# An antibody interface on cytochrome c oxidase assembly factor 4 homolog

The site on this target, the mitochondrial cytochrome c oxidase assembly factor 4 homolog from Neoptera, places an acidic loop beside helices that mix hydrophobic, polar and charged side chains. An antibody Fv must cover the nonpolar surface without stranding polar groups that would otherwise be solvated. All structures and binding outcomes here are computational predictions, not measured results.

Target sequence: MLDFWRKEEPKQDEDEDPVTRLMKQTGCLELHHEVQYCIAERKDWRLCQEEVKKFRSCMDAYNAKRKESLK

Starting Fv: VH: QVQLQQSGPEVVKPGASVKMSCKASGYTFTDYNMHWVRQKPGQGLDWIGYIDPFDGITDYDEKFKGKATLTSDTSTSTAYMELSSLRSEDTAVYYCARDGDDYLAPFSFSYWGQGTLVTVSS VL: DIVMTQSPDSLAVSLGERVTMNCKSSQSVRYSSGPIDLLAWYQQKPGQSPKLLIYWASFGSSGVPDRFSGSGSGTDFTLTISSVQAEDVAVYYCQQARSSLTFGGGTKLEIK

Modelled complex:
């Protein structure tokens, strides 16, 4: 069972950049980080296609769920 | 192919309001935020704010709170900006802009409308 | 607000020369929990809308010629054009997204 209290988050939103704030709403923040780390390490986004694909799939699922909630 | 087509130029008097449009095509309108940017004559760029067309939630730069109002119409894939209480210093080109493909770099604008010139003249 | 200062205000170079222009932020634009800088570069030709050249400080946007490159980190960034072409006459803007969105004042590139 995951422990949802394993993190301290006071004042997280006060200094948070708008990219992080946006990605938290989608639930795709960790996958977005994986793309960033891959690109920073490899210096070539073409070598990070699996990470981009996973992130895109997460965002596509988020957008699909949003549209379904309108029904 | 992503396109953002903005409404034509406006000439208005001080104190008036203006509402301009940005019609999007070539992508799913509700999947991306729409941003607005001001450029005064001969000057740089000022971010105004964005709207999420899915639910109408907006965020504005402090300079534009109370000045700009962002709305959208998903049935026509069109974003709108209304500017109120116009003054001569509001004379500018106003752009709509969208984030890049694959959602990778939000707040980096890969697609821009052609701009709407608003001239406030007494 | 993060103030973005570009230098020089303008420059004139010969065709084929290497050009660098600088962008400095008043605070770090590093993403709070990741390895990237939230910095973009735009080109605006006379009478046209801005065009995205570089995002994440160093990553070229789709369709941007290889002669454009971005470098730097934290607060100090550089846009480089390795061999200037006639069509590169424009104003170049940097933009941060770490805290709100602010643009630099621009660097005007001319051909002498």
């Amino acid at each position: 069972m995951l422990d949802f209290w394993r993190k301290e988050e006071p004042k997280q939103d006060e200094d948070e950049d708008p990219v992080t704030r946006l990605m938290k709403q989608t639930g795709c923040l960790e996958l977005h980080h994986e793309v960033q780390y891959c690109i920073a390490e490899r210096k070539d986004w073409r070598l990070c296609q699996e990470e981009v694909k996973k992130f895109r799939s997460c965002m596509d699922a988020y957008n699909a769920k949003r549209k379904e909630s309108l029904k | 192919q992503v396109q953002l087509q903005q409404s034509g130029p406006e000439v208005v008097k001080p104190g008036a309001s203006v509402k301009m449009s940005c019609k999007a095509s070539g992508y799913t309108f509700t999947d991306y935020n729409m941003h607005w940017v001001r450029q005064k004559p001969g000057q740089g760029l000022d971010w105004i704010g964005y709207i999420d067309p899915f639910d109408g939630i907006t965020d504005y730069d402090e300079k534009f709170k109370g000045k700009a109002t962002l709305t959208s119409d998903t049935s026509t894939s069109t974003a709108y900006m209304e500017l109120s209480s116009l003054r001569s210093e509001d004379t500018a080109v106003y752009y709509c802009a969208r984030d890049g493909d694959d959602y990778l770099a939000p707040f980096s604008f890969s697609y821009w409308g052609q701009g709407t010139l608003v001239t406030v003249s007494s | 607000d993060i103030v973005m200062t570009q230098s020089p205000d303008s420059l004139a170079v010969s065709l084929g020369e290497r050009v660098t222009m600088n962008c400095k932020s008043s605070q770090s634009v590093r993403y709070s929990s990741g390895p990237i800088d939230l910095l973009a570069w735009y080109q605006q030709k006379p009478g046209q809308s801005p065009k995205l050249l570089i995002y994440w400080a160093s990553f070229g946007s789709s369709g941007v010629p290889d002669r454009f490159s971005g470098s730097g980190s934290g607060t100090d960034f550089t846009l480089t054009i390795s061999s200037v072409q006639a069509e590169d006459v424009a104003v170049y803007y940097c933009q941060q997204a770490r805290s709100s969105l602010t643009f630099g004042g621009g660097t005007k590139l001319e051909i002498k």

Residues are numbered sequentially along each chain. Each design was compared with its parent, the best design up to that point. Changes came in pairs, so their individual effects were generally not separable.

## Light CDR1 and the CDR3 loops

Design 1 combined light P35->L + light R98->Y. The proline had rested against target Q36, Y37 and A40, while the arginine had contacted target D17 and hydrogen-bonded to the D15 backbone. The design scored below its parent and yielded no reliable pose. Removing a positive charge beside the acidic loop may have contributed.

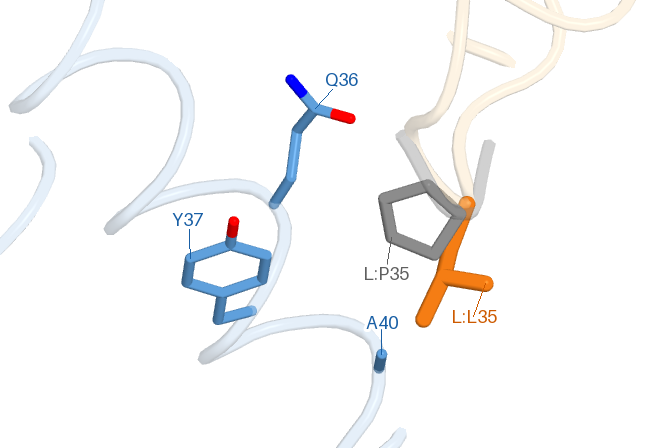
Light P35->L beside target Q36, Y37 and A40, with the old side chain gray, the new one orange and target residues blue. These views use one predicted model apiece and draw its polar contacts as dashes; the text follows the consensus of the predictions, so the two can differ.

Design 2 introduced heavy Y103->T + light A97->L. The tyrosine had lain against target F55 and M59, hydrogen-bonding to D60 and N63; the alanine had grazed target D17 and P18. The pair was predicted to destabilize the complex severely, and its placement was uncertain. Threonine probably could not cover the ring's footprint, although leucine may also have crowded the loop.

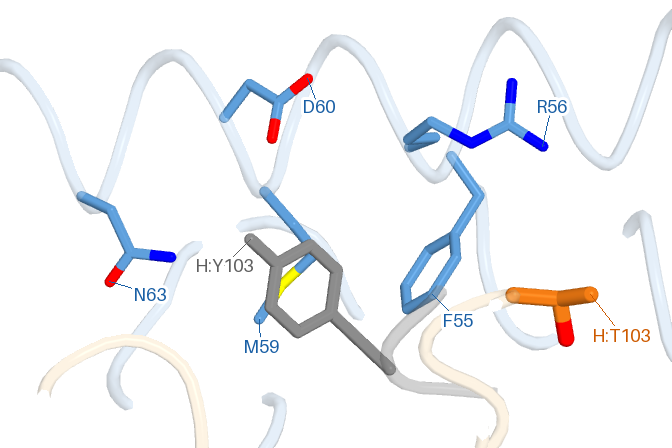
Heavy Y103->T, overlaid on the parent's pose, with target F55, R56, M59, D60 and N63.

In design 3, heavy N33->T + light Y31->W replaced an asparagine that brushed target L22 and a tyrosine that contacted target D17, V19, T20, H33 and Q36. The score was essentially unchanged, and the starting parent remained. Threonine made no lasting contact. Tryptophan additionally reached target L29 and H32 and traded a hydrogen bond to H33 for one to D17, so broader coverage brought no evident benefit.

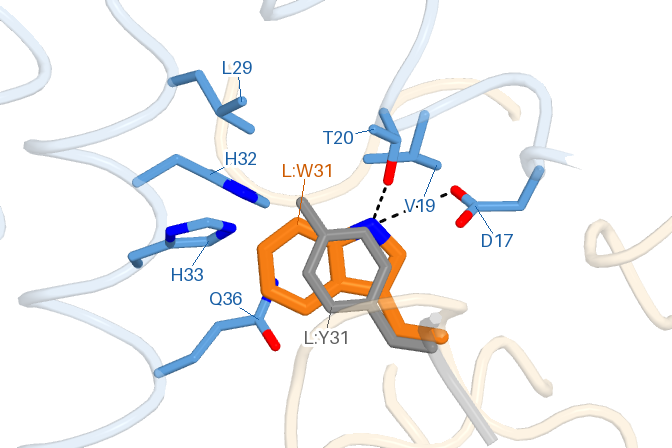
Light Y31->W among target D17, V19, T20, L29, H32, H33 and Q36.

## The heavy-chain side and the rim

Design 4 carried heavy D31->E + heavy F54->Y. The aspartate had touched target N63 and formed a salt bridge with K67, and the phenylalanine had leaned on target R66 and L70. The modelled interface improved, and this design became the parent. Tyrosine kept the ring contacts and hydrogen-bonded to target S69, while glutamate retained only N63. Heavy T30 gained contact with target L70, but the heavy D102 salt bridge to target R56 and the heavy Y103 bond to target D60 disappeared. This mixed exchange left the source of the gain unclear.

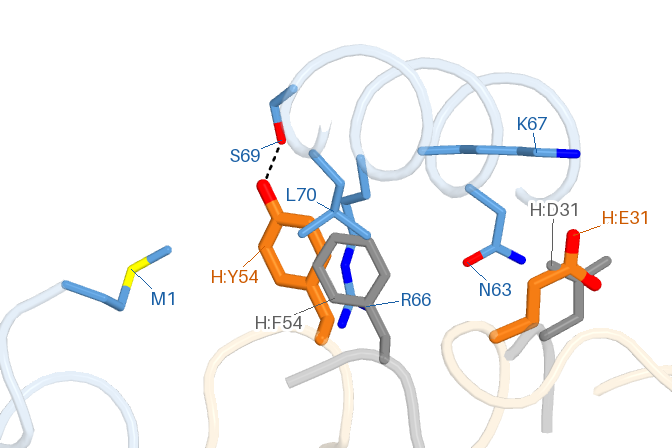
Heavy F54->Y and heavy D31->E with target M1, N63, R66, K67, S69 and L70.

Heavy D101->E + light G34->A, design 5, altered residues that had made only glancing contact, the former with target R56 and the latter with target Q36 and Y37. It underperformed in silico and was dropped. Glutamate found no steady partner, and alanine settled against Q36 and Y37 as light P35 lost Q36. Heavy D102 regained its salt bridge. The contacts offered little explanation, though the loop may have needed glycine's backbone freedom.

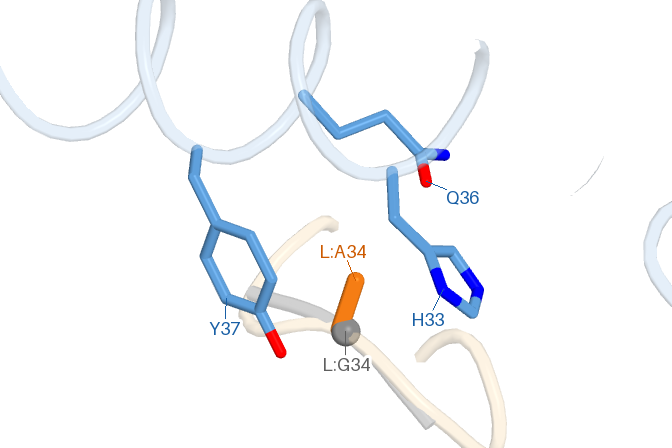
Light G34->A near target H33, Q36 and Y37.

Design 6 paired heavy D102->N + light F59->H. The aspartate had skimmed target F55 and R56, and the phenylalanine had contacted target I39. It scored level with the parent, which was kept. Asparagine hydrogen-bonded to R56 and histidine touched I39 and W45, while heavy T30 and Y103 each lost some packing. Both substituted positions appeared tolerant.

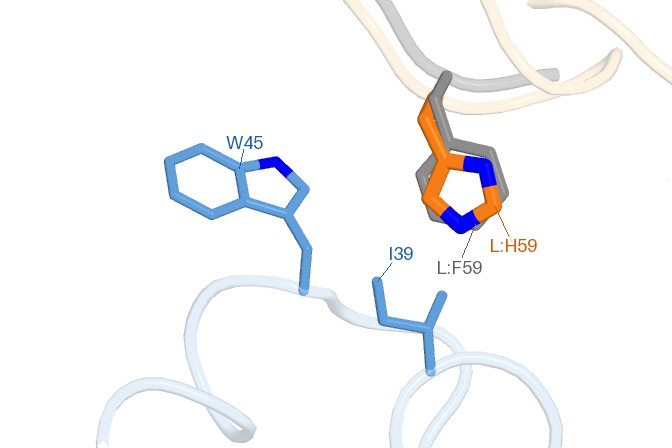
Light F59->H beside target I39 and W45.

## The CDR2 loops and their neighbours

Design 7 made heavy Y50->E + light W56->T. The tyrosine had no persistent target contact, whereas the tryptophan had spanned target H32, Q36 and I39. The modelled interface deteriorated sharply, leaving no dependable pose. Loss of the broad indole surface was a likely cause, but a new charge at heavy 50 could also have disturbed the binding loops.

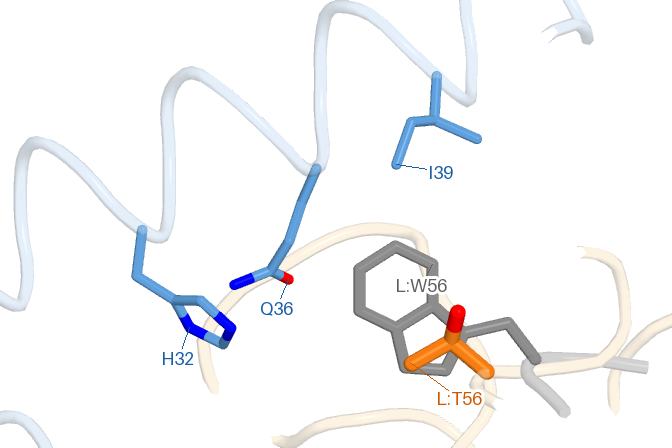
Light W56->T with target H32, Q36 and I39.

In design 8, heavy Y54->F + light S33->N removed hydroxyls that had hydrogen-bonded to target S69 and H33, respectively. Predicted stability hardly moved, and the parent stayed. Both bonds vanished, while the ring remained against target R66 and L70 and light N33 kept a backbone bond to target Y37. The S69 bond therefore seemed insufficient to explain the gain in design 4.

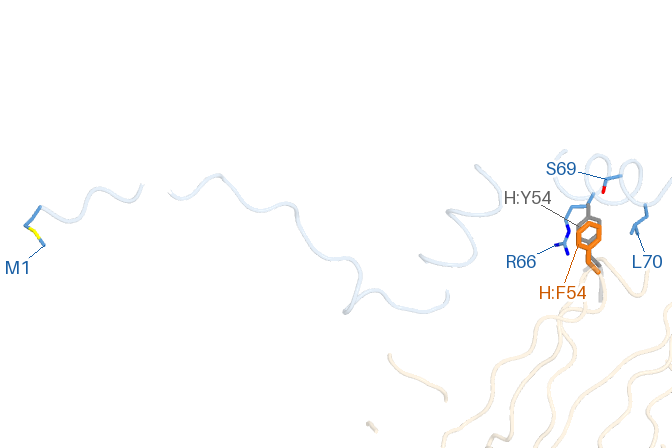
Heavy Y54->F near target M1, R66, S69 and L70.

Design 9 combined heavy D52->L + light S100->P. The aspartate had formed a salt bridge with target R66, and the serine had just reached target P18. It scored far below the parent. Leucine only grazed target M1 and R66, and proline had no stable contact. Losing the arginine's counter-charge was plausibly costly, although proline may also have distorted light CDR3.

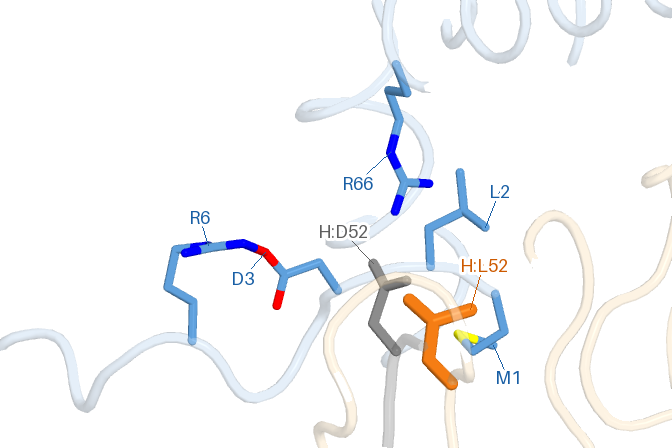
Heavy D52->L with target M1, L2, D3, R6 and R66.

## Light CDR1 across the loop and helix

Design 10 applied light Y31->G + light S32->A. The tyrosine had covered target D17, V19, T20, H33 and Q36, and the serine had hydrogen-bonded to target D17 and T20. The design outperformed its parent in silico and replaced it. Glycine scarcely touched D17, and alanine kept only a backbone bond to it. The contacts did not explain the gain. Glycine may have let the loop relax, or spared polar target groups from burial under a ring.

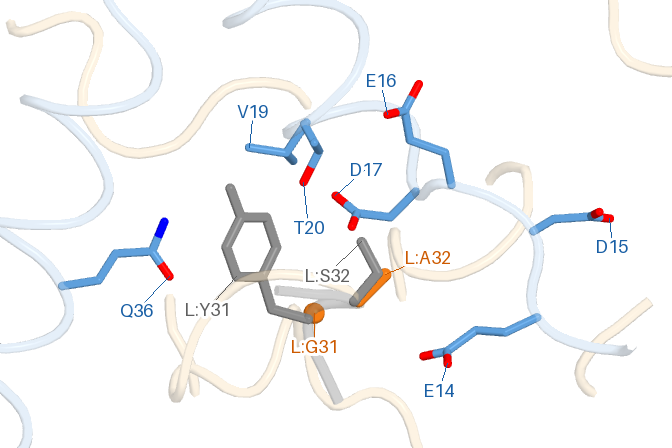
Light Y31->G and light S32->A with target E14, D15, E16, D17, V19, T20 and Q36.

Design 11, light A32->S + light P35->Y, restored the serine where alanine had bonded to target D17 through its backbone, and replaced the proline lying on target Q36, Y37 and A40. These changes were predicted to stabilize the complex and were carried forward. Serine added hydrogen bonds to the side chain and backbone of D17, and tyrosine lay against Q36 and Y37. Light S33 switched its hydrogen bond from target H33 to Q36. Either a better anchor on the acidic loop or the new ring could have been responsible.

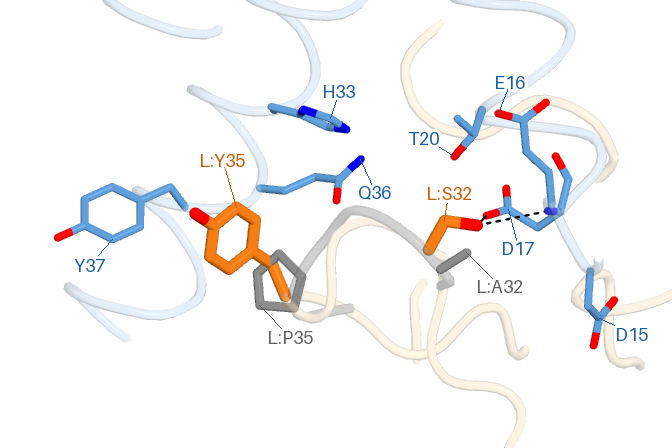
Light A32->S and light P35->Y with target D15, E16, D17, T20, H33, Q36 and Y37.

Design 12 tested light Y35->F + light F59->G, at rings that had contacted target Q36 and Y37, and target I39 and W45, respectively. It performed about as well as the parent in silico and was not adopted. Phenylalanine preserved the tyrosine's contacts, glycine only brushed W45, and heavy D102 paired with target R56 again. Neither the hydroxyl at light 35 nor the ring at light 59 appeared essential.

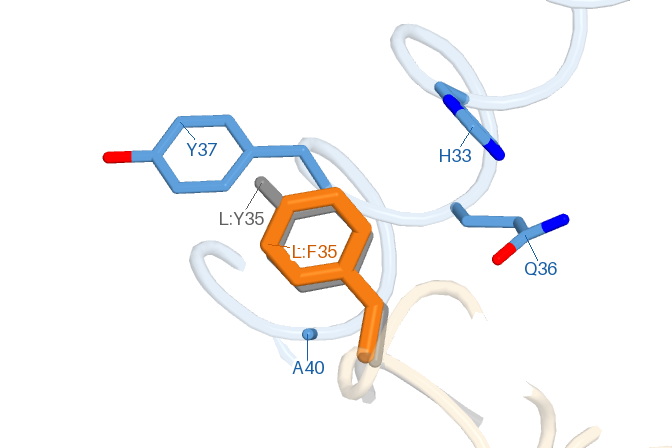
Light Y35->F beside target H33, Q36, Y37 and A40.

## The acidic loop and the hydrophobic patches

In design 13, heavy F107->Q + light L38->R exchanged nonpolar residues that had covered target P18 and V19, and target D17 and V19, respectively. The modelled interface deteriorated. Arginine formed a salt bridge with D17 and still touched V19, but glutamine made only faint contact, and light S32 and R98 lost their bonds to the target loop's backbone. The new ion pair apparently did not repay the lost packing and hydrogen bonds.

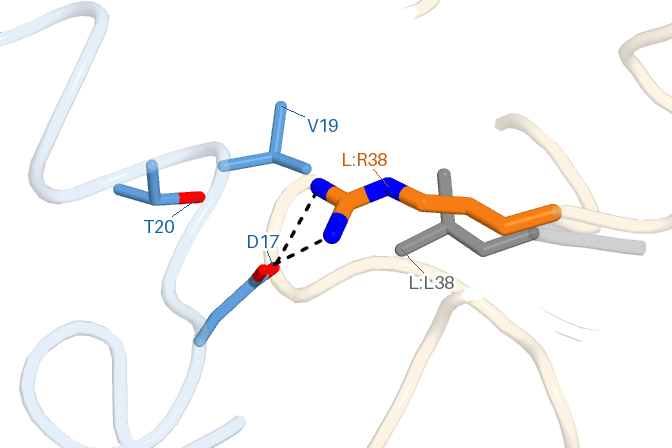
Light L38->R with target D17, V19 and T20.

Design 14 introduced light S33->D + light R98->T. The serine had touched target H33 and bonded to Q36, and the arginine had engaged target D15 and D17. The design underperformed by a wide margin in silico. Aspartate hydrogen-bonded to H33, but threonine merely skimmed D17 and P18. Adding a negative charge and removing a positive one probably worked against the acidic loop, consistent with the arginine's loss in design 1.

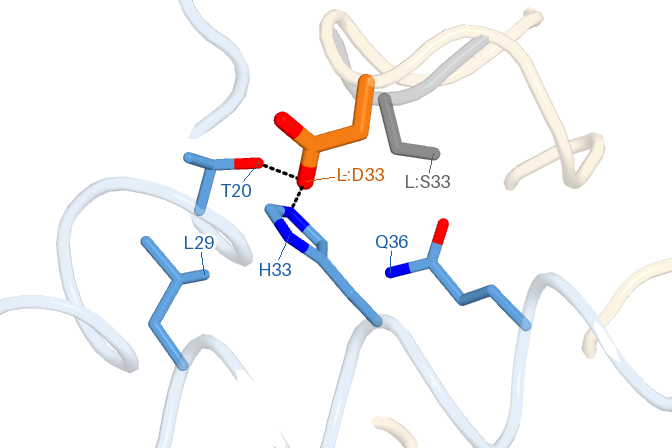
Light S33->D near target T20, L29, H33 and Q36.

Design 15 combined heavy Y103->F + light S99->R. The tyrosine had contacted target F55, R56 and M59 and bonded to N63; the serine had no regular partner. The score matched the parent's closely, and the parent was retained. Phenylalanine kept only M59, while salt bridges joined light R99 to target D15 and heavy D102 to target R56. Either the hydroxyl mattered little or these ion pairs offset its loss.

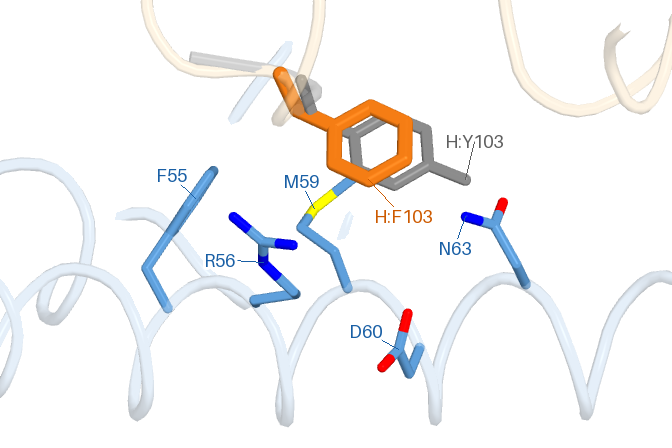
Heavy Y103->F with target F55, R56, M59, D60 and N63.

## What the predictions favor at this site

Design 11 was the best overall. It carried heavy D31->E + heavy F54->Y + light Y31->G + light P35->Y, had a confidently modelled interface and scored far above the starting Fv.

Final Fv: VH: QVQLQQSGPEVVKPGASVKMSCKASGYTFTEYNMHWVRQKPGQGLDWIGYIDPYDGITDYDEKFKGKATLTSDTSTSTAYMELSSLRSEDTAVYYCARDGDDYLAPFSFSYWGQGTLVTVSS VL: DIVMTQSPDSLAVSLGERVTMNCKSSQSVRGSSGYIDLLAWYQQKPGQSPKLLIYWASFGSSGVPDRFSGSGSGTDFTLTISSVQAEDVAVYYCQQARSSLTFGGGTKLEIK

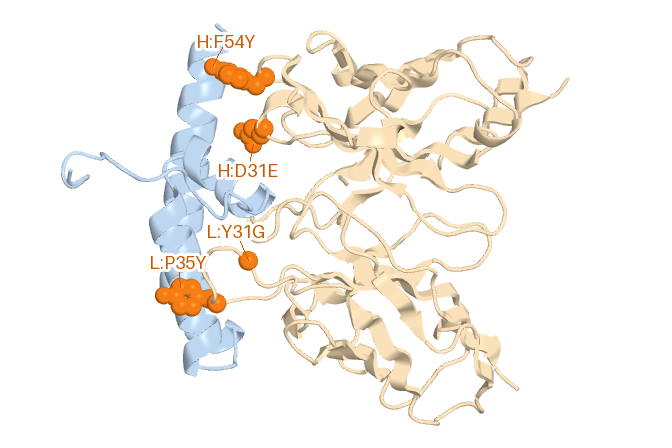
The final complex, with the target pale blue, the binder pale orange and side chains that differ from the start as orange spheres.

Within the limits of paired changes, the predictions favored aromatic rings at heavy 103 against target M59 and at light 56 against target Q36 and I39, with nonpolar heavy F107 and light L38 over target V19. Heavy L104 and P106 also covered hydrophobic surface but were never varied. Charge appeared most useful at heavy D52, opposite target R66, and light R98, beside the acidic loop.

In light CDR1, the favored combination was glycine at 31 and 34, serine at 32 facing target D17, and a ring at 35 against target Q36 and Y37. Tyrosine and phenylalanine both appeared acceptable there and at heavy 54, while light 59 and heavy 102 tolerated substitution. The predictions argued against shrinking heavy Y103 or light W56, removing the charges at heavy 52 or light 98, making the cover over target V19 polar, and adding negative charge near the acidic loop.